# Substitutions in a minibinder against a DnaJ domain-containing protein

The target was a DnaJ domain-containing protein from Eubacteriales. Its binding site was a mostly helical surface, with aliphatic and aromatic side chains alongside charged residues and adjoining loops. All structures and outcomes described here came from computational prediction, and none was measured experimentally.

Target sequence: MISDLKRKLRQLKKMEDQIRFFNSFISRNKQYIWDQYFSTKDIDDNSVKYNMKYLMELDRDKLKEVFEEYFIHVYYQLYKENGILTDSVYNIDLLTDLGLPPNADLESLKHKFRELAKLHHPDQGGDKDKFIDILNKYKILISDATERNSDN

Starting binder sequence: SASPNESPEEMIARVDLQFARRFIKQFFKFNAGEDPQELLNRLLERLKGFPKAQKALIEAHDEYIAAQ

Folding the sequences together gives this model.
């Protein structure tokens, strides 16, 4: 019973790794949402949201709700870290950084990205570091989408 | 695979689907043995109000089921 729970919790951490750090060779300083939610060290670890003592008291449906809550947070964290906006719910911090409302759609994102790139352009007196940061994120996304011919 | 003429809009949609694929693979693997349609319905309920995220998850789910 507790050994099955521990195995399941360890499996969740490996799955978070596959979702958030897929094909990453740089694994140092990986910070898992799992570490905020769960512990397999002590049954009653009070530093996490749902320790094993709490989880063992839940019925099957409530335990599924806890795991689904965790998975949704992992999905949100994936979007937050990559700085890519799709729907507003899971990347509110990035939308706020871009000056967009939390329900912004793709056309608004696209327009704002062009606006920020223009505003921060060095020829217009913009902050060079911010302009480079915006361009690098955009270049990485475009480069991933369109392979360079010389690298074939 | 990305198109050389991919717009920013198309790139974002492609990345949405890539993220949904990674998520669906792990979520359904973790819940193996449960009804796949019931699993999807629970995810969509959690994403109520966010139709683009729901669409990406539906597409990833359909691909995952077809590949099984």
């Amino acid at each position: 019973m507790i050994s099955d729970l521990k195995r399941k919790l360890r499996q969740l951490k490996k799955m978070e790794d596959q979702i958030r750090f897929f094909n990453s060779f740089i694994s140092r300083n990986k910070q898992y949402i799992w570490d905020q939610y769960f512990s397999t060290k002590d049954i009653d670890d009070n530093s996490v949201k749902y320790n094993m003592k709490y989880l063992m008291e839940l019925d099957r449906d409530k335990l599924k709700e806890v795991f689904e809550e965790y998975f949704i947070h992992v999905y949100y964290q994936l979007y937050k870290e990559n700085g890519i906006l799709t729907d507003s719910v899971y990347n509110i911090d990035l939308l706020t950084d871009l000056g967009l409302p939390p329900n912004a759609d793709l056309e608004s994102l696209k327009h704002k990205f062009r606006e920020l790139a223009k505003l921060h352009h060095p020829d217009q007196g913009g902050d060079k570091d911010k302009f480079i940061d915006i361009l690098n994120k955009y270049k990485i996304l475009i480069s991933d989408a369109t392979e360079r011919n010389s690298d074939n | 695979s990305a198109s050389p003429n991919e717009s920013p809009e198309e790139m974002i949609a492609r990345v949405d689907l890539q993220f949904a694929r990674r998520f669906i693979k792990q979520f359904f693997k973790f819940n193996a043995g449960e009804d796949p349609q019931e699993l999807l319905n629970r995810l969509l309920e959690r994403l109520k109000g966010f139709p683009k995220a729901q669409k990406a998850l539906i597409e990833a789910h359909d691909e995952y089921i077809a590949a099984q």

The 68-residue binder met the target mainly through the first of its three helices. Each mutant was made from, and compared with, the running best, initially the starting design. Substitutions were always in the binder and were carried forward only where stated.

## Helix 1 beside target Met15 and Ile19

The first mutant carried leucine in place of Lys29, a helix 1 residue that lay against target Met15. The substitution was predicted to be beneficial and gave a new running best. Leu29 only grazed Met15, and binder Val15 left target Ile84 as the binder moved, so added contact did not explain the gain.

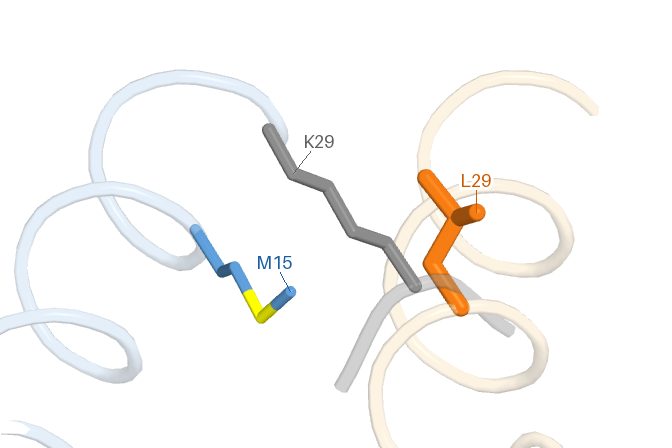
Leucine (orange) in place of binder Lys29 (gray), with target Met15 in blue. Throughout, dashed lines are the polar contacts of just the one model drawn; some don't hold up in repeat predictions, and the text doesn't count them.

Phenylalanine was next put in place of Gln26, which contacted target Met15, Gln18 and Ile19 from helix 1. This was expected to hurt considerably. The ring kept Met15 and Gln18 but lost Ile19, while helix 2 lost contacts with target Ile72 and Tyr75. Its bulk may have nudged the binder out of position.

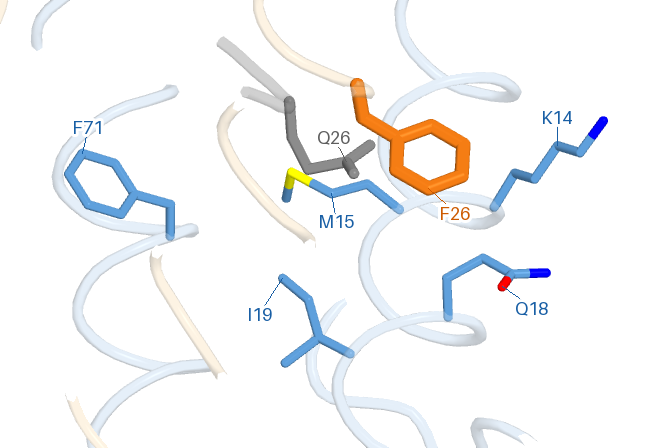
Phenylalanine in place of binder Gln26, with target Met15, Gln18 and Ile19.

Another mutant had tyrosine in place of Arg22, a helix 1 residue resting on target Phe22. It was predicted to be strongly deleterious. The binder docked differently, with Tyr22 against target Gln18 and Ile19, suggesting that a rigid ring could not reproduce the flexible reach of arginine.

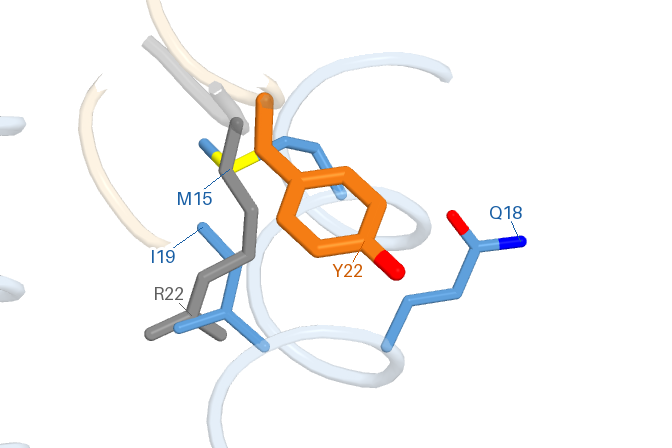
Tyrosine in place of binder Arg22, with target Met15, Gln18 and Ile19.

## The aromatic contacts around target Phe71

Isoleucine was introduced in place of Phe23, whose ring extended from helix 1 to target Phe71 and Tyr75. The predicted effect was severely deleterious. Ile23 touched target Ile19 and Tyr75 but no longer Phe71, probably because a shorter, branched side chain could not span the two aromatic residues.

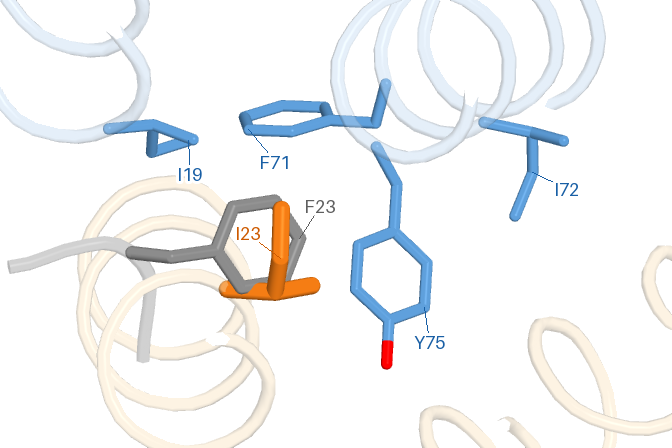
Isoleucine in place of binder Phe23, with target Ile19, Phe71, Ile72 and Tyr75.

Tryptophan in place of Phe23 altered the same contact with target Phe71 and Tyr75. It was expected to hurt greatly, and the binder could not be placed reliably. Taken with the isoleucine result, this suggested a site suited to the size and shape of phenylalanine, where hydrophobicity alone was insufficient.

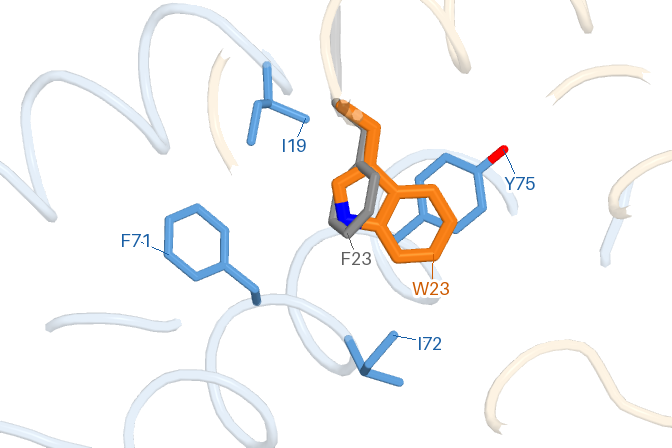
Tryptophan in place of binder Phe23, with target Ile19, Phe71, Ile72 and Tyr75.

Farther along helix 1, leucine was put in place of Phe30, which sat among target Lys8, Leu12, Met15, Phe67 and Phe71. This substitution was predicted to be highly deleterious. No dependable arrangement of the complex emerged, perhaps because leucine filled too little of the space that the ring had occupied.

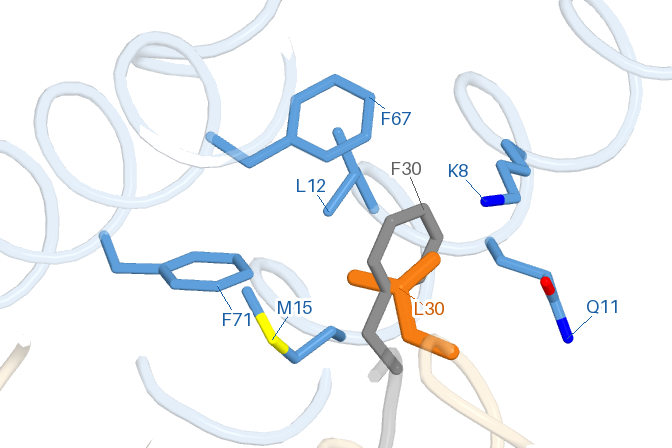
Leucine in place of binder Phe30, with target Leu12, Met15, Phe67 and Phe71.

## The flanks of helix 1 and the neighboring helices

A double mutant combined phenylalanine in place of Gln26 with proline in place of Ala53. The glutamine had contacted target Met15, Gln18 and Ile19, while the alanine, in helix 3, had only brushed target Tyr75. The pair was expected to hurt substantially. Phe26 retained only Met15, and Pro53 reached target Asn103. Proline evidently did not rescue a substitution that had already fared poorly alone.

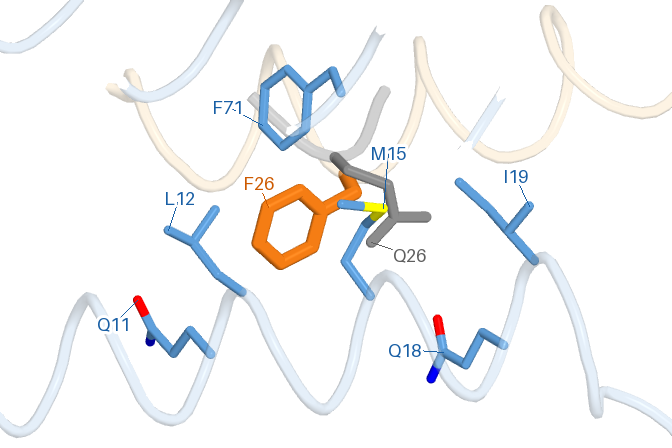
Phenylalanine in place of binder Gln26 in the double mutant, with target Met15, Gln18, Ile19 and Phe71.

Alanine was then placed in helix 1 in place of Val15, which had no persistent target partner in the running best. The change was predicted to be deleterious. Ala15 also lacked a stable contact, and although the binder moved, the contacts at this position offered no explanation.

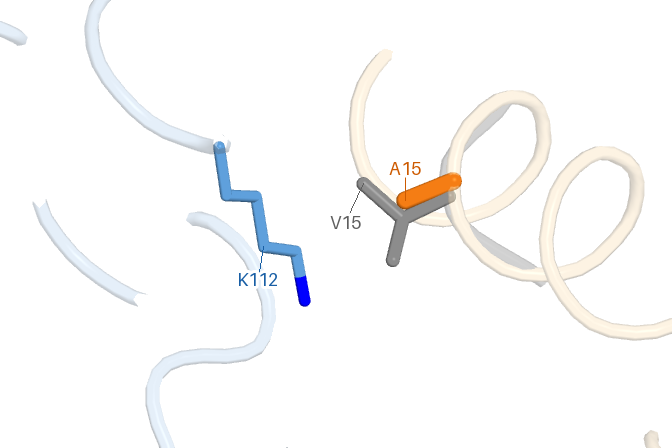
Alanine in place of binder Val15, with target Lys112.

The next mutant had isoleucine in place of Arg22, which lay on target Phe22, and tyrosine in place of Phe27, which met target Glu68 and Phe71. Together these helix 1 substitutions were predicted to be strongly deleterious. Ile22 contacted target Met15, Gln18 and Ile19, while Tyr27 hydrogen-bonded to Glu68 but left Phe71. Binder Phe23 also lost target Tyr75. The hydrogen bond may not have repaid the lost aromatic packing, although neither substitution was tested alone.

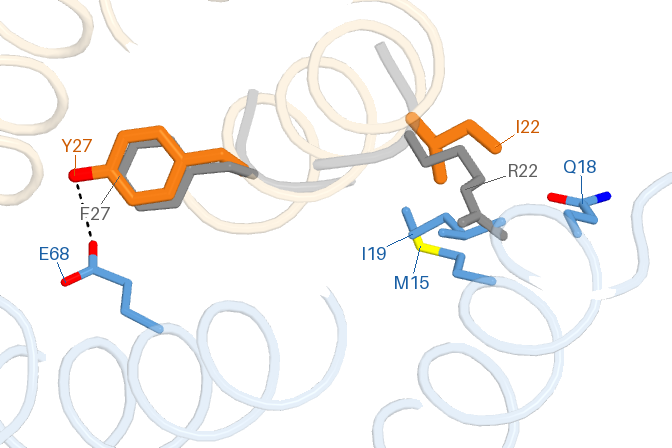
Isoleucine in place of binder Arg22 and tyrosine in place of binder Phe27, with target Met15, Gln18, Ile19 and Glu68.

Glutamate in place of Ala53 changed the helix 3 residue that lightly touched target Tyr75. It was expected to hurt badly, and the binder's placement became uncertain. A longer, charged side chain may have been hard to accommodate so close to the target's aromatic surface.

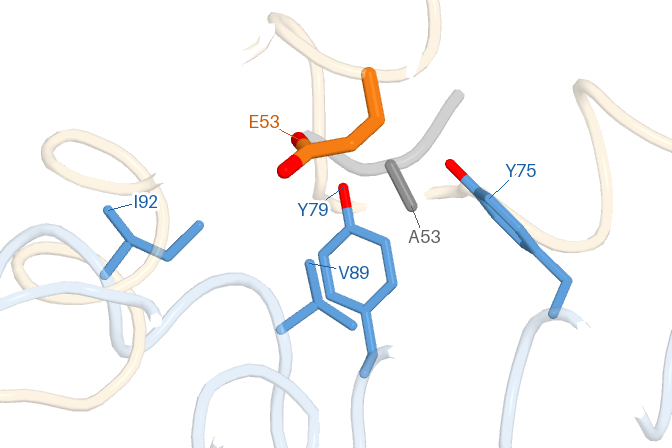
Glutamate in place of binder Ala53, with target Tyr75, Tyr79, Val89 and Ile92.

Isoleucine in place of Gln26 was paired with lysine in place of Leu47. The glutamine had adjoined target Met15, Gln18 and Ile19, and the leucine, in helix 2, had rested against target Tyr75 and Tyr76. The combination was predicted to be severely deleterious and gave no well-defined complex. Branching at position 26, charge at a formerly hydrophobic contact, or both could have been responsible.

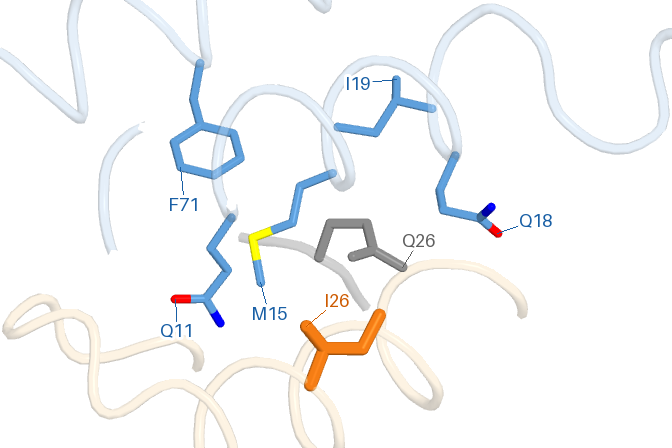
Isoleucine in place of binder Gln26, with target Met15, Gln18 and Ile19.

Alanine in place of Gln26 trimmed the side chain that spanned target Met15, Gln18 and Ile19. This was expected to hurt, though less than phenylalanine had. Ala26 kept only Ile19. Since both a smaller and a larger residue fared worse, glutamine appeared to offer a suitable length and flexibility for this partly polar patch.

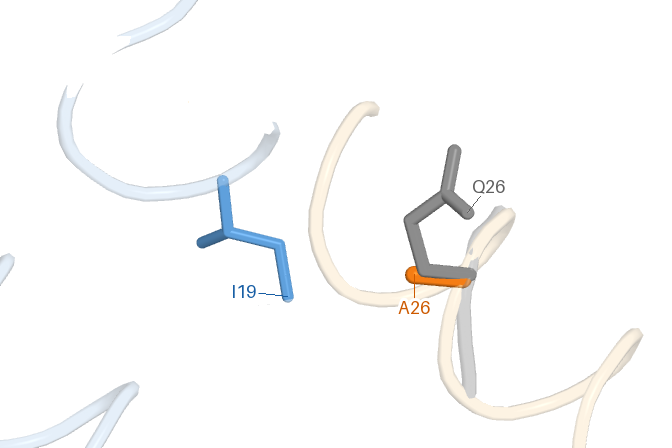
Alanine in place of binder Gln26, with target Ile19.

A further mutant carried alanine in place of Leu29, which skimmed target Met15, and methionine in place of Leu47, which contacted target Tyr75 and Tyr76. The pair was predicted to be beneficial, and both substitutions entered the running best. Ala29 remained marginal to Met15, while Met47 met target Pro101. Binder Asp16 gained a hydrogen bond to target Asn103 and binder Phe50 reached target Leu100, although binder Arg42 lost its packing against target Glu68. The adjusted fit may have helped, but neither substitution could be credited separately.

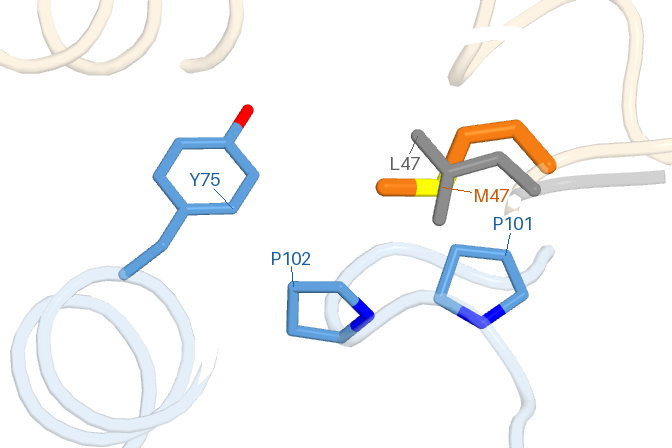
Methionine in place of binder Leu47, with target Tyr75, Pro101 and Pro102.

## The contact face of helix 1 and the loop after helix 2

Lysine was put in place of Phe30, then surrounded by target Lys8, Gln11, Leu12, Met15, Phe67 and Phe71. The substitution was predicted to be roughly neutral and was not retained. The binder adopted another orientation, with Lys30 hydrogen-bonded to the backbone of target Asp87. The result therefore probably reflected an alternative interface and did not show that lysine suited the original pocket.

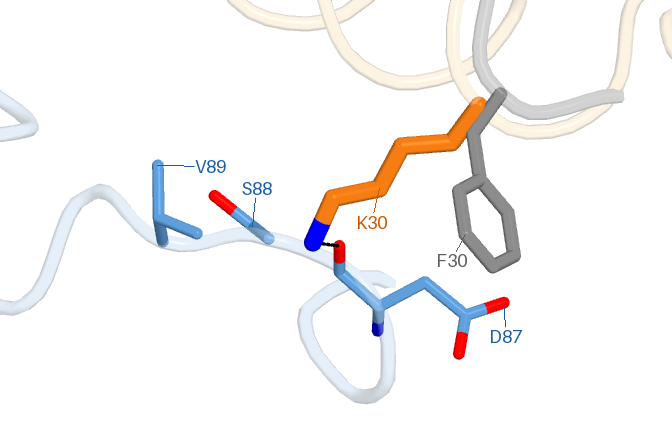
Lysine in place of binder Phe30, with target Asp87, Ser88 and Val89.

Isoleucine in place of Phe23 was next combined with serine in place of Ala53. The phenylalanine had bridged target Phe71 and Tyr75, and the alanine by now lay against target Pro101. This pairing was expected to hurt greatly. Ile23 again exchanged Phe71 for target Ile19, and Ser53 made only glancing contact with target Tyr75, Tyr79 and Asn103. Loss of the ring could have accounted for the result, leaving the effect of serine unresolved.

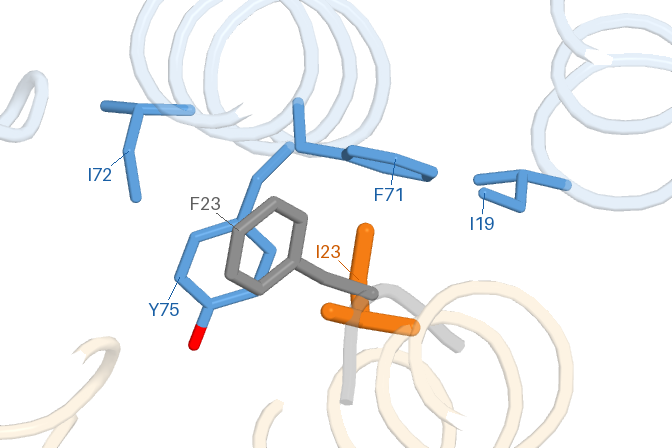
Isoleucine in place of binder Phe23 in the double mutant, with target Ile19, Phe71, Ile72 and Tyr75.

Serine was introduced in place of Asp16, a helix 1 residue hydrogen-bonded to target Tyr79 and Asn103. It was expected to help, and this mutant became the running best. Ser16 rested against Tyr79 without either hydrogen bond. Binder Phe23, Arg42 and Phe50 gained packing with target Ile19, Glu68 and Leu85, respectively, while packing with target Lys64, Leu100 and Pro101 was lost. A small, uncharged residue may have been cheaper to bury, since a carboxylate gives up its surrounding water reluctantly.

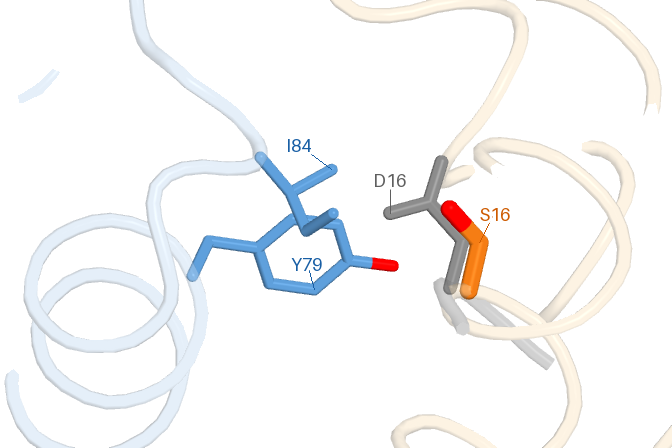
Serine in place of binder Asp16, with target Tyr79 and Ile84.

In the loop after helix 2, tyrosine in place of Lys48 accompanied methionine in place of Phe50. The lysine had scarcely reached target Asn103, whereas the phenylalanine had contacted target Tyr76, Leu85 and Asn103. The predicted effect was strongly deleterious. Neither new side chain held a lasting contact. Losing the ring's packing was a plausible cause, but the two substitutions were not separated.

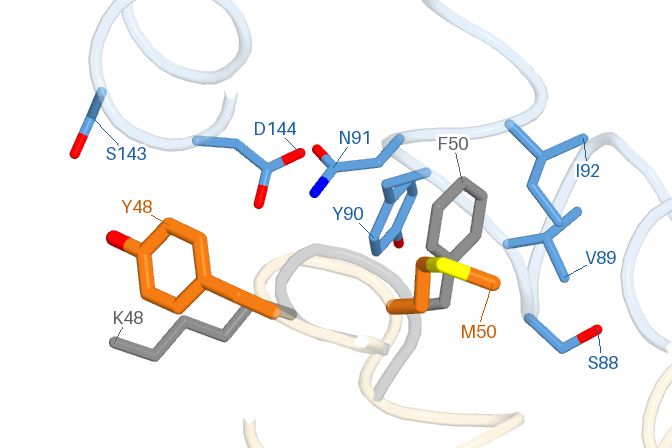
Tyrosine in place of binder Lys48 and methionine in place of binder Phe50, with target Ser88 through Ile92, Ser143 and Asp144.

Proline was put in place of Phe19, which projected from helix 1 onto target Leu78, Tyr79, Asn82 and Ile84. This was expected to hurt severely. Pro19 kept only Leu78 and Asn82, and binder Val15 and Ser16 lost their contacts with Ile84 and Tyr79. Proline lacks both the broad ring and a backbone amide hydrogen, so it probably reduced packing and disturbed the helix.

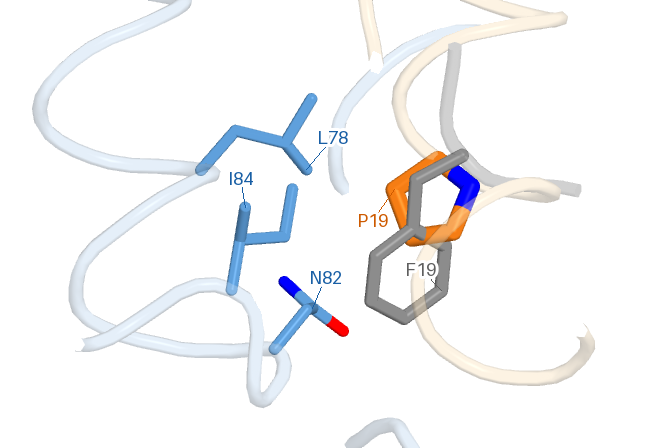
Proline in place of binder Phe19, with target Leu78, Asn82 and Ile84.

## The interface as a whole

The best design overall carried serine in place of Asp16, alanine in place of Lys29 and methionine in place of Leu47. It was predicted to be far better than the starting design, with a confidently modelled interface.

Final binder sequence: SASPNESPEEMIARVSLQFARRFIKQFFAFNAGEDPQELLNRLLERMKGFPKAQKALIEAHDEYIAAQ

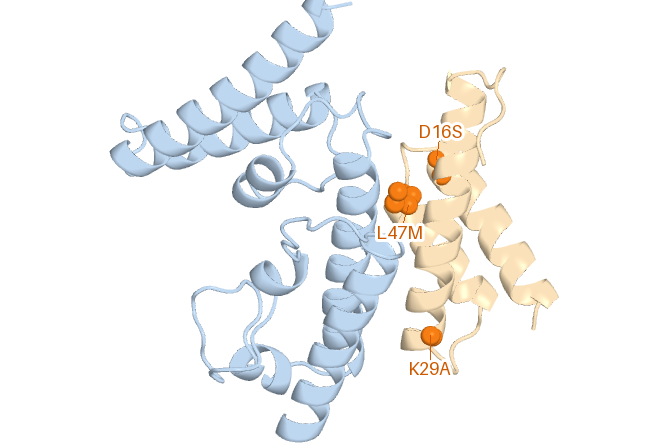
The final complex, with the target in pale blue, the binder in pale orange and the side chains that differ from the start as orange spheres.

The predictions favored a row of phenylalanines along binder helix 1: Phe19 against target Leu78 and Tyr79, Phe23 against target Ile19, Phe71 and Tyr75, Phe27 against target Phe71, and Phe30 among target Leu12, Met15 and Phe67. Beside them, flexible polar residues were preferred. Binder Gln26 lay across target Met15, Gln18 and Ile19, and binder Arg22 touched target Phe22 while hydrogen-bonding to the backbone of target Ile19.

Binder Met47, Phe50 and Leu57 extended the hydrophobic contact around target Tyr75, Tyr76 and Leu85. Modelled salt bridges joined binder Glu34 to target Lys64, and binder Arg42 and Arg46 to target Glu68, although these positions were never varied.

At the binder's margins, the predictions favored valine over alanine at position 15, serine over aspartate at 16, and a nonpolar residue over lysine at 29. They argued against resizing Phe23 or Gln26, and against proline at 19, tyrosine at 22, leucine at 30 or glutamate at 53. Overall, they favored preserving the aromatic core while adjusting the residues around it.